# A nanobody at the surface of a SEA domain-containing protein

The surface this nanobody covered, on a SEA domain-containing protein from Spiruromorpha, was made mostly of loops. It offered a small hydrophobic patch, an acidic side chain and exposed backbone. All structures and binding effects described here were computed, not measured.

Target sequence: MILVPSLFTATTFLAVYRFIINFTDLPYSNELRNPYTKQYIRISRQISNAFKNILASLPGQHNISIIGYRYQQVLGTLVTIEVTSRKAEPKLRKIIEKAIRTGYIGGYAVGFDGFEYYTLKGH

Starting nanobody: QVQLVETGGGLVQPGGSLRLSCTASGFDLSKSSATWYRQAPGKQRELVAVIKRKSSKTNYTDSVRGRFTISRDNTKNMVYLQMNSLKPEDTAVYYCNVSIGGSWGQGTQVTVSS

A model of the two together, with the target as the first chain:
Amino acid sequence: MILVPSLFTATTFLAVYRFIINFTDLPYSNELRNPYTKQYIRISRQISNAFKNILASLPGQHNISIIGYRYQQVLGTLVTIEVTSRKAEPKLRKIIEKAIRTGYIGGYAVGFDGFEYYTLKGH
Amino acid sequence: QVQLVETGGGLVQPGGSLRLSCTASGFDLSKSSATWYRQAPGKQRELVAVIKRKSSKTNYTDSVRGRFTISRDNTKNMVYLQMNSLKPEDTAVYYCNVSIGGSWGQGTQVTVSS
């Protein structure tokens, strides 16, 4: 009888948190529709770096992904940001909400209109 | 700590006008964008209009564009919604909000009926 080692002996959790945030003064442009443009890459890098700084108080490593930009007819630009962590981050929503209440993330004006928060099952 | 009070709703005939007011306390409205929402019975709350914080830049949902005008008076810490050419479809509870603060107020009922 040949025993195959079980992959269940190592448990890895990835928690994914999705935020949708209105960047009130970020103009929506055709360049923001295409992730390969210089503008998309530059703005996404700025936003992800700002998120990393906001999350610096949380122990552990967090991956920040800018999923995309969407136009909302009243609000303008909505940005979808995902935070990936190896463990549950129950304080994450409150930390991001506190940042929004300052009015800025990374020099970009932000607000709560259109704000959404989701916990996604792991990938 | 931020309190928002909406006033100015009422019953009006189609084609009529109303002016809604929103008074903020515990917050300086000049520091934030202000937004009007509405919620009709059995529907989700929807965005109606926004006025940006420093500029007078405004925007509207398509169904009210050209009929509604959002404005503010920072000296009175108030935001307004002038509603003209009202339709039965505008019947809803109207709420204001501030983009960086905000708990919801009680809203003000607008009823457009013949």
């Amino acid at each position: 009888m040949i025993l195959v080692p079980s992959l269940f002996t190592a448990t890895t959790f990835l928690a994914v948190y999705r935020f949708i945030i209105n960047f009130t003064d970020l103009p929506y442009s055709n360049e923001l529709r295409n992730p390969y443009t210089k503008q998309y890459i530059r703005i996404s890098r700025q936003i992800s770096n700002a998120f990393k700084n906001i999350l610096a108080s949380l122990p552990g490593q967090h991956n920040i992904s800018i999923i995309g930009y969407r136009y909302q007819q009243v609000l303008g630009t909505l940005v979808t940001i995902e935070v990936t962590s190896r463990k549950a981050e129950p304080k994450l929503r409150k930390i991001i909400e506190k940042a929004i209440r300052t009015g800025y993330i990374g020099g970009y004006a932000v607000g709560f209109d259109g704000f959404e928060y989701y916990t996604l099952k792991g990938h | 700590q931020v309190q928002l009070v909406e006033t100015g709703g009422g019953l009006v005939q189609p084609g009529g006008s109303l002016r809604l007011s929103c008074t903020a306390s515990g917050f300086d409205l000049s520091k934030s964008s202000a937004t009007w929402y509405r919620q009709a019975p059995g529907k989700q709350r929807e965005l109606v209009a926004v006025i940006k914080r420093k500029s007078s830049k405004t925007n509207y949902t398509d169904s009210v564009r050209g009929r509604f005008t959002i404005s503010r008076d920072n000296t009175k810490n108030m935001v307004y919604l002038q509603m003209n050419s009202l339709k039965p479809e505008d019947t809803a509870v109207y709420y204001c909000n501030v983009s960086i603060g905000g708990s919801w107020g009680q809203g003000t009922q607008v009823t457009v009926s013949s």

Residues are numbered sequentially along each chain, not by an antibody scheme. The nanobody's framework and second binding loop (CDR2) covered target Gln73, Val74 and Leu75, while CDR1 and CDR3 reached target Asp113 and Phe112. Each variant was built on and compared with the baseline, the best design so far.

## Around the binding loops

The first variant combined valine 50 to serine, arginine 53 to tyrosine and serine 99 to tyrosine. Binder Val50 had rested on target Val74, Arg53 had hydrogen-bonded to target Tyr104, and Ser99 had paired backbones with target Phe112. With these replacements, predicted engagement was far worse than the baseline's. No reliable pose emerged, and no single replacement could be blamed.

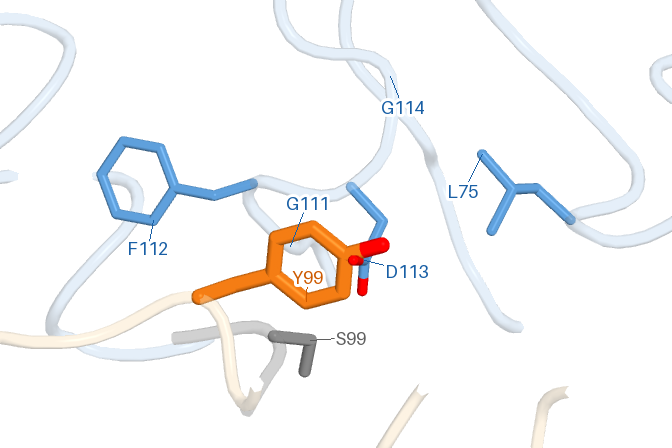
Serine 99 to tyrosine on the earlier pose, with the old side chain gray, the new one orange and target residues, including Phe112 and Asp113, blue. Only one of the repeated predictions is pictured each time, with dashes for its possible hydrogen bonds; the text goes by what most predictions agree on, which may be fewer bonds.

Aspartate 28 to threonine altered a CDR1 residue with no steady target contact. The result was predicted to bind about as tightly as the baseline. Threonine found no partner either, and was not kept.

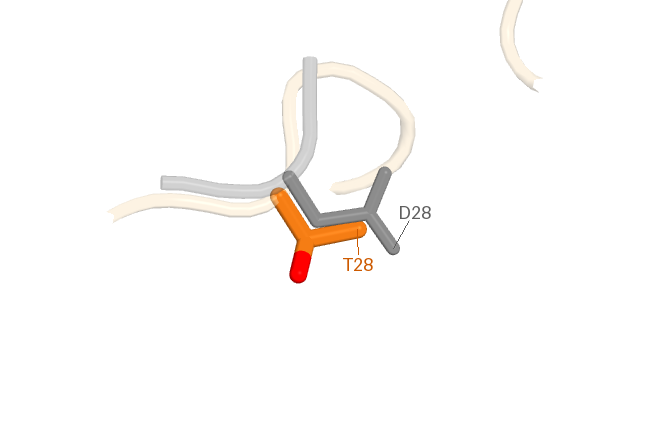
Aspartate 28 to threonine, with no target residue close enough to draw.

Next came asparagine 59 to valine, serine 99 to lysine and isoleucine 100 to tyrosine. Binder Asn59 and Ser99 had bonded to the backbones of target Gln73 and Phe112, respectively, and binder Ile100 had leaned on target Arg101. Predicted affinity fell sharply. Without a dependable pose, the cause stayed unclear.

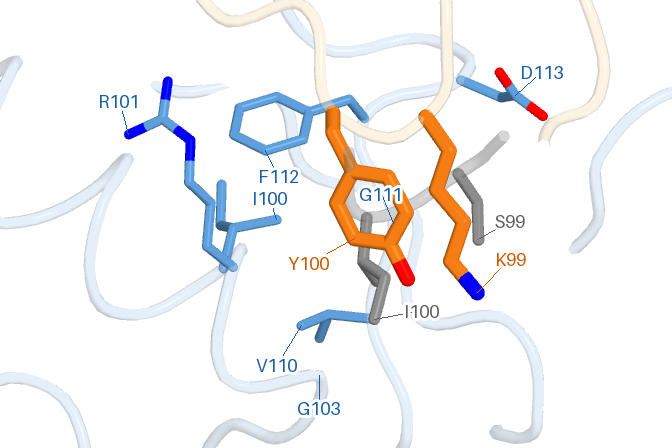
Isoleucine 100 to tyrosine and serine 99 to lysine, near target Arg101 and Phe112.

## CDR3 beside target Phe112 and Asp113

Serine 99 to isoleucine changed only the residue paired with target Phe112. Compared with the baseline, this variant showed a large predicted loss of affinity. It could not be placed confidently, perhaps because the site suited a small polar side chain.

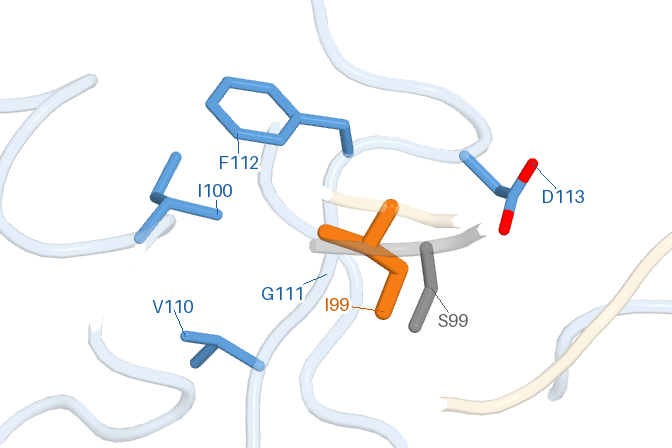
Serine 99 to isoleucine on the earlier pose, beside target Gly111, Phe112 and Asp113.

Asparagine 97 to aspartate added a charge where the binder had no lasting contact. The target was engaged far worse in the prediction. There was no trustworthy pose, but repulsion from nearby target Asp113 was a plausible cause.

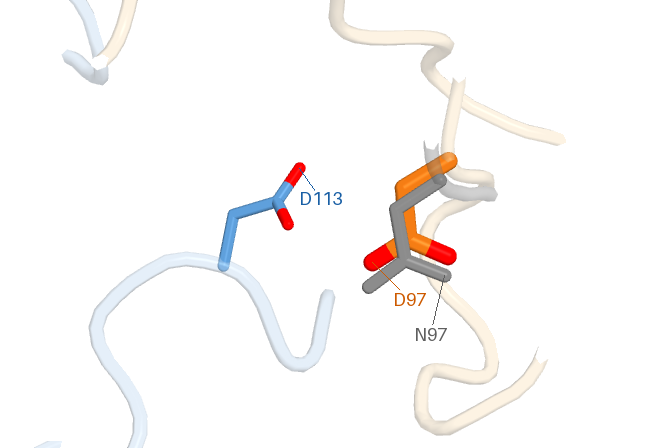
Asparagine 97 to aspartate, with target Asp113.

Serine 99 to glycine removed the side chain from the backbone partner of target Phe112. This gave a far looser predicted binder, with no convincing pose. Since glycine adds no bulk, crowding alone could not explain this position, and the serine hydroxyl probably mattered.

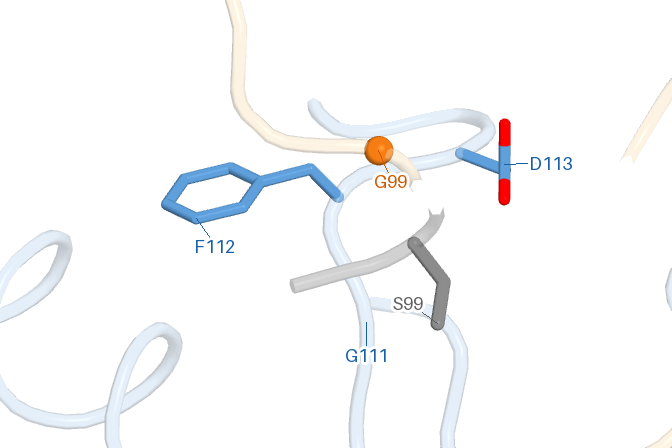
Serine 99 to glycine on the earlier pose, with target Gly111, Phe112 and Asp113.

Glycine 101 to serine modified a residue that grazed target Phe112. Predicted affinity stayed about where it was, and the baseline stood. The serine brushed target Arg101 and Phe112, binder Asn97 and Ser99 gained hydrogen bonds to target Asp113, and binder Ile100 met target Gly103. Binder Asp62 lost its backbone bond to target Gln73, possibly offsetting those gains.

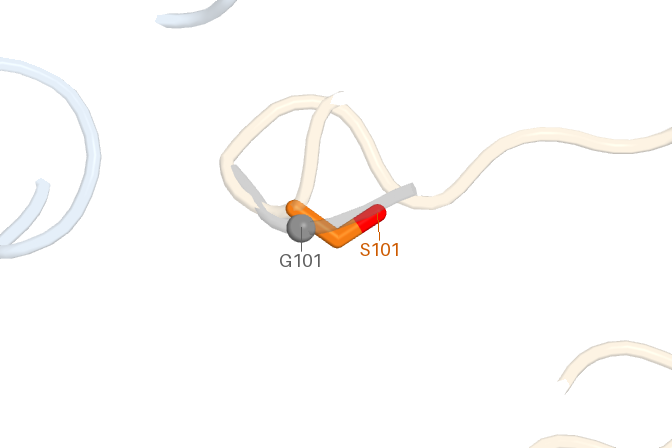
Glycine 101 to serine, with no target residue near enough to show.

Another variant joined glycine 101 to serine with serine 56 to asparagine and glycine 102 to threonine. Of the old residues, only Gly101 had even skimmed the target, at Phe112. The trio showed a gain in predicted affinity and became the baseline. Binder Thr102 now lay against target Phe112, while Ser101 still only skimmed it and Asn56 had no steady partner. Threonine's methyl group could suit an aromatic neighbour, though no variant isolated its effect.

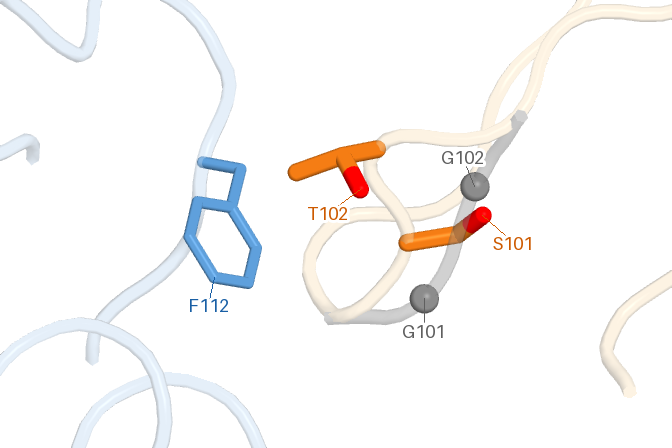
Glycine 101 to serine and glycine 102 to threonine, beside target Phe112.

## The contact patches and their rim

Valine 50 to leucine, arginine 53 to lysine and isoleucine 100 to alanine changed the residues resting on target Val74, Tyr104 and Arg101, respectively. With these in place, modelled engagement was worse. Binder Leu50 shifted to target Leu75, Lys53 and Ala100 made only glancing contacts, and Asn59 traded hydrogen bonds with target Tyr71 and Gln73 for one to the Val74 backbone. Thinner packing may have been the cost.

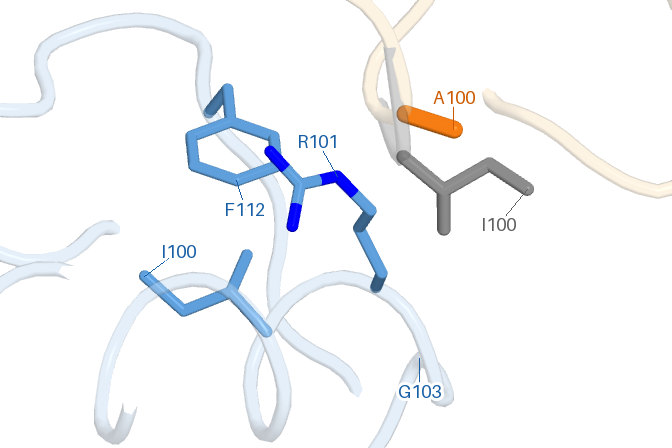
Isoleucine 100 to alanine, near target Arg101, Gly103 and Phe112.

Serine 32 to valine involved a CDR1 position without a stable target contact. The variant was a tighter predicted binder and became the baseline. Valine made no steady contact either, so the contacts did not explain the gain.

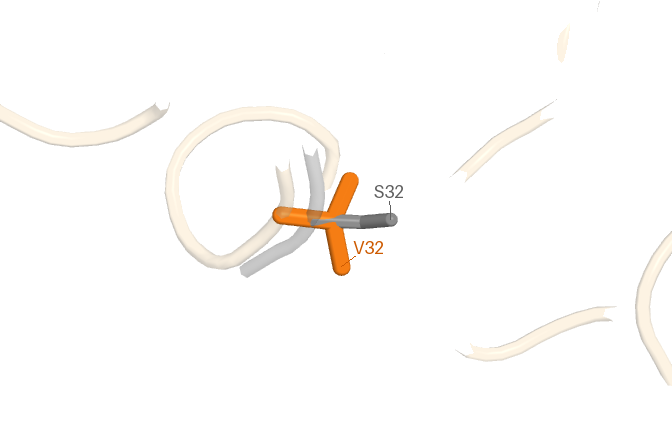
Serine 32 to valine, with no target residue within drawing range.

Serine 101 to asparagine enlarged a residue lightly touching target Phe112. Computed affinity held roughly level, and serine stayed. Asparagine kept that light touch, while binder Thr61 and Asp62 each lost a hydrogen bond to target Gln73, suggesting that those bonds were dispensable.

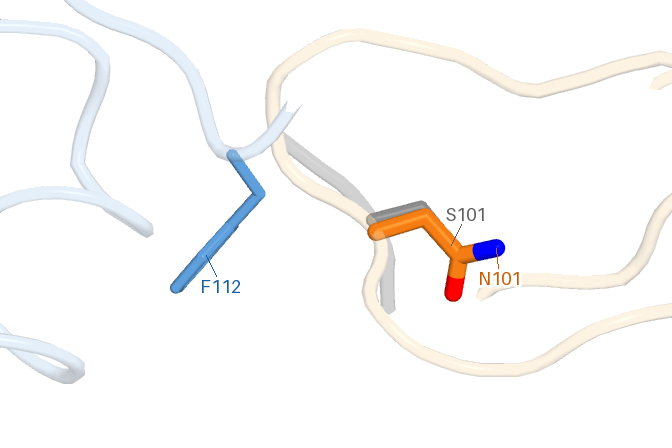
Serine 101 to asparagine, with target Phe112.

## Along the target's exposed backbone

Serine 99 to valine put a small branched side chain on the residue bonded to target Phe112. Against the baseline, the predicted loss of affinity was large. No reliable pose appeared, and valine's modest size again pointed to the missing hydroxyl.

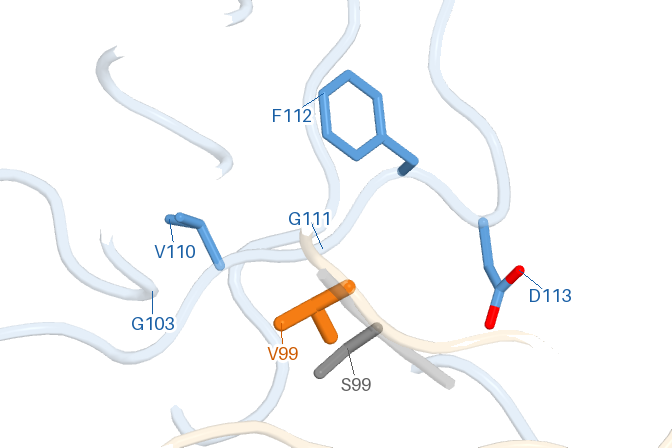
Serine 99 to valine, near target Val110, Phe112 and Asp113.

Threonine 35 to arginine, valine 50 to proline and serine 99 to histidine came together. The old residues had contacted target Asp113, Val74 and Phe112, respectively. Predicted engagement was far worse, with no credible pose. Arginine can pair with aspartate in principle, but its own effect could not be separated from the others.

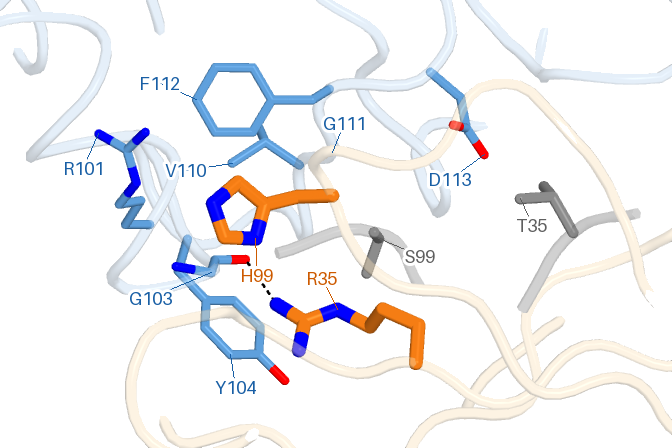
Serine 99 to histidine and threonine 35 to arginine, near target Phe112 and Asp113.

The next variant carried valine 50 to isoleucine, lysine 52 to threonine and serine 99 to tyrosine. Binder Lys52 had bonded to the backbones of target Thr24 and Leu75, while Val50 and Ser99 met target Val74 and Phe112. Expected affinity dropped steeply. The pose was uncertain, and losing Ser99 might have been enough to cause the drop.

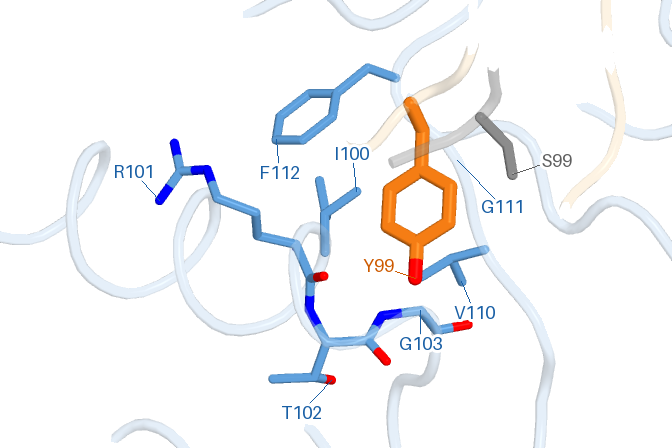
Serine 99 to tyrosine on the earlier pose, with target Arg101, Val110 and Phe112.

## Facing target Val74 and Thr24

Asparagine 59 to tryptophan replaced a residue that hydrogen-bonded to target Tyr71 and the Gln73 backbone while touching Val74. The result was a much looser predicted binder. Tryptophan kept only the Val74 contact. Binder Val50 and Lys52 gained contacts nearby, but Thr35 lost its hold on target Asp113, and Tyr37 its packing there. The bulky ring probably shifted the whole nanobody.

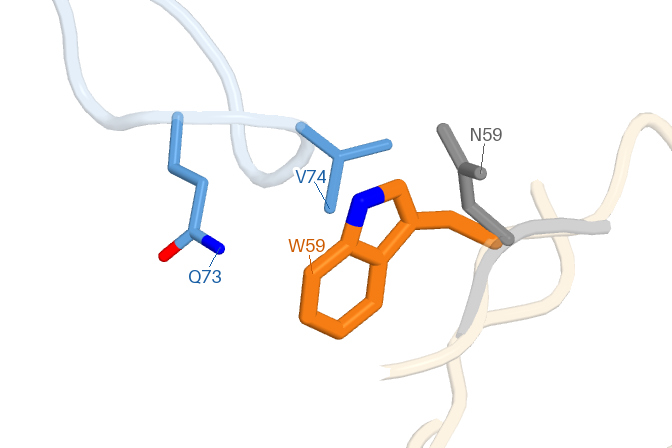
Asparagine 59 to tryptophan, with the old binder laid onto the new pose beside target Gln73 and Val74.

Serine 33 to aspartate changed a residue that only just reached target Thr24. Predicted affinity rose, and this variant became the baseline. Binder Asp33 hydrogen-bonded to Thr24 and settled against it, probably helped by its longer reach. Binder Arg53 gave up target Tyr104 and a salt bridge to target Asp25, instead lying on target Ala109 and bonding to the Gly103 and Val110 backbones.

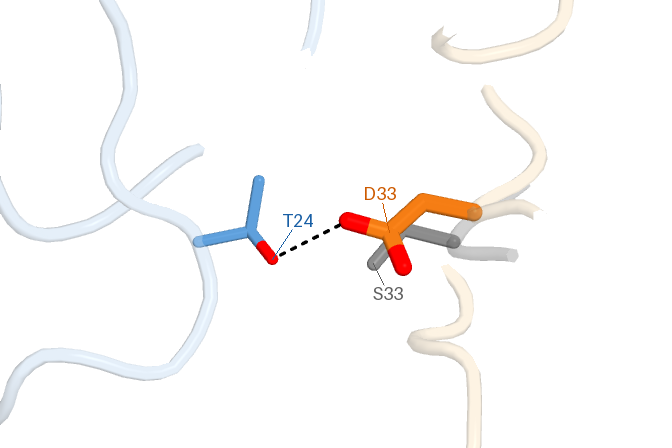
Serine 33 to aspartate, with target Thr24.

## What this target wants

That baseline was the best design overall, with a confidently modelled interface and far better predicted binding than the start. It carried serine 32 to valine, serine 33 to aspartate, serine 56 to asparagine, glycine 101 to serine and glycine 102 to threonine.

Final nanobody: QVQLVETGGGLVQPGGSLRLSCTASGFDLSKVDATWYRQAPGKQRELVAVIKRKSNKTNYTDSVRGRFTISRDNTKNMVYLQMNSLKPEDTAVYYCNVSISTSWGQGTQVTVSS

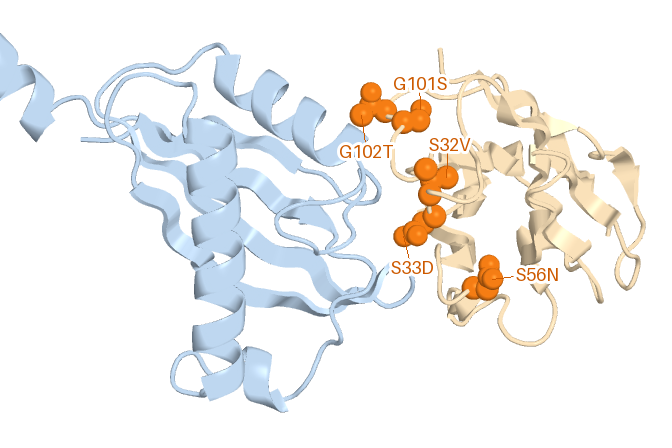
The final complex, with the target pale blue, the binder pale orange and side chains that differ from the start as orange spheres.

The predictions favored hydrophobic cover for target Val74 and Leu75, supplied by binder Leu47 and Val50, and hydroxyl groups for target Asp113, supplied by Thr35 and Tyr37. Polar side chains at binder Lys52, Arg53 and Asn59 held the target's backbone, and Thr61 and Asp62 met target Gln73. The favored design also had a hydrogen-bond acceptor at binder position 33 for target Thr24, valine at 32, and Ile100 and Thr102 against target Arg101 and Phe112.

Above all, the predictions favored keeping the small, polar serine at binder position 99, where glycine, valine and isoleucine each brought a large loss. They also argued against a negative charge at binder position 97 and a bulky ring at 59.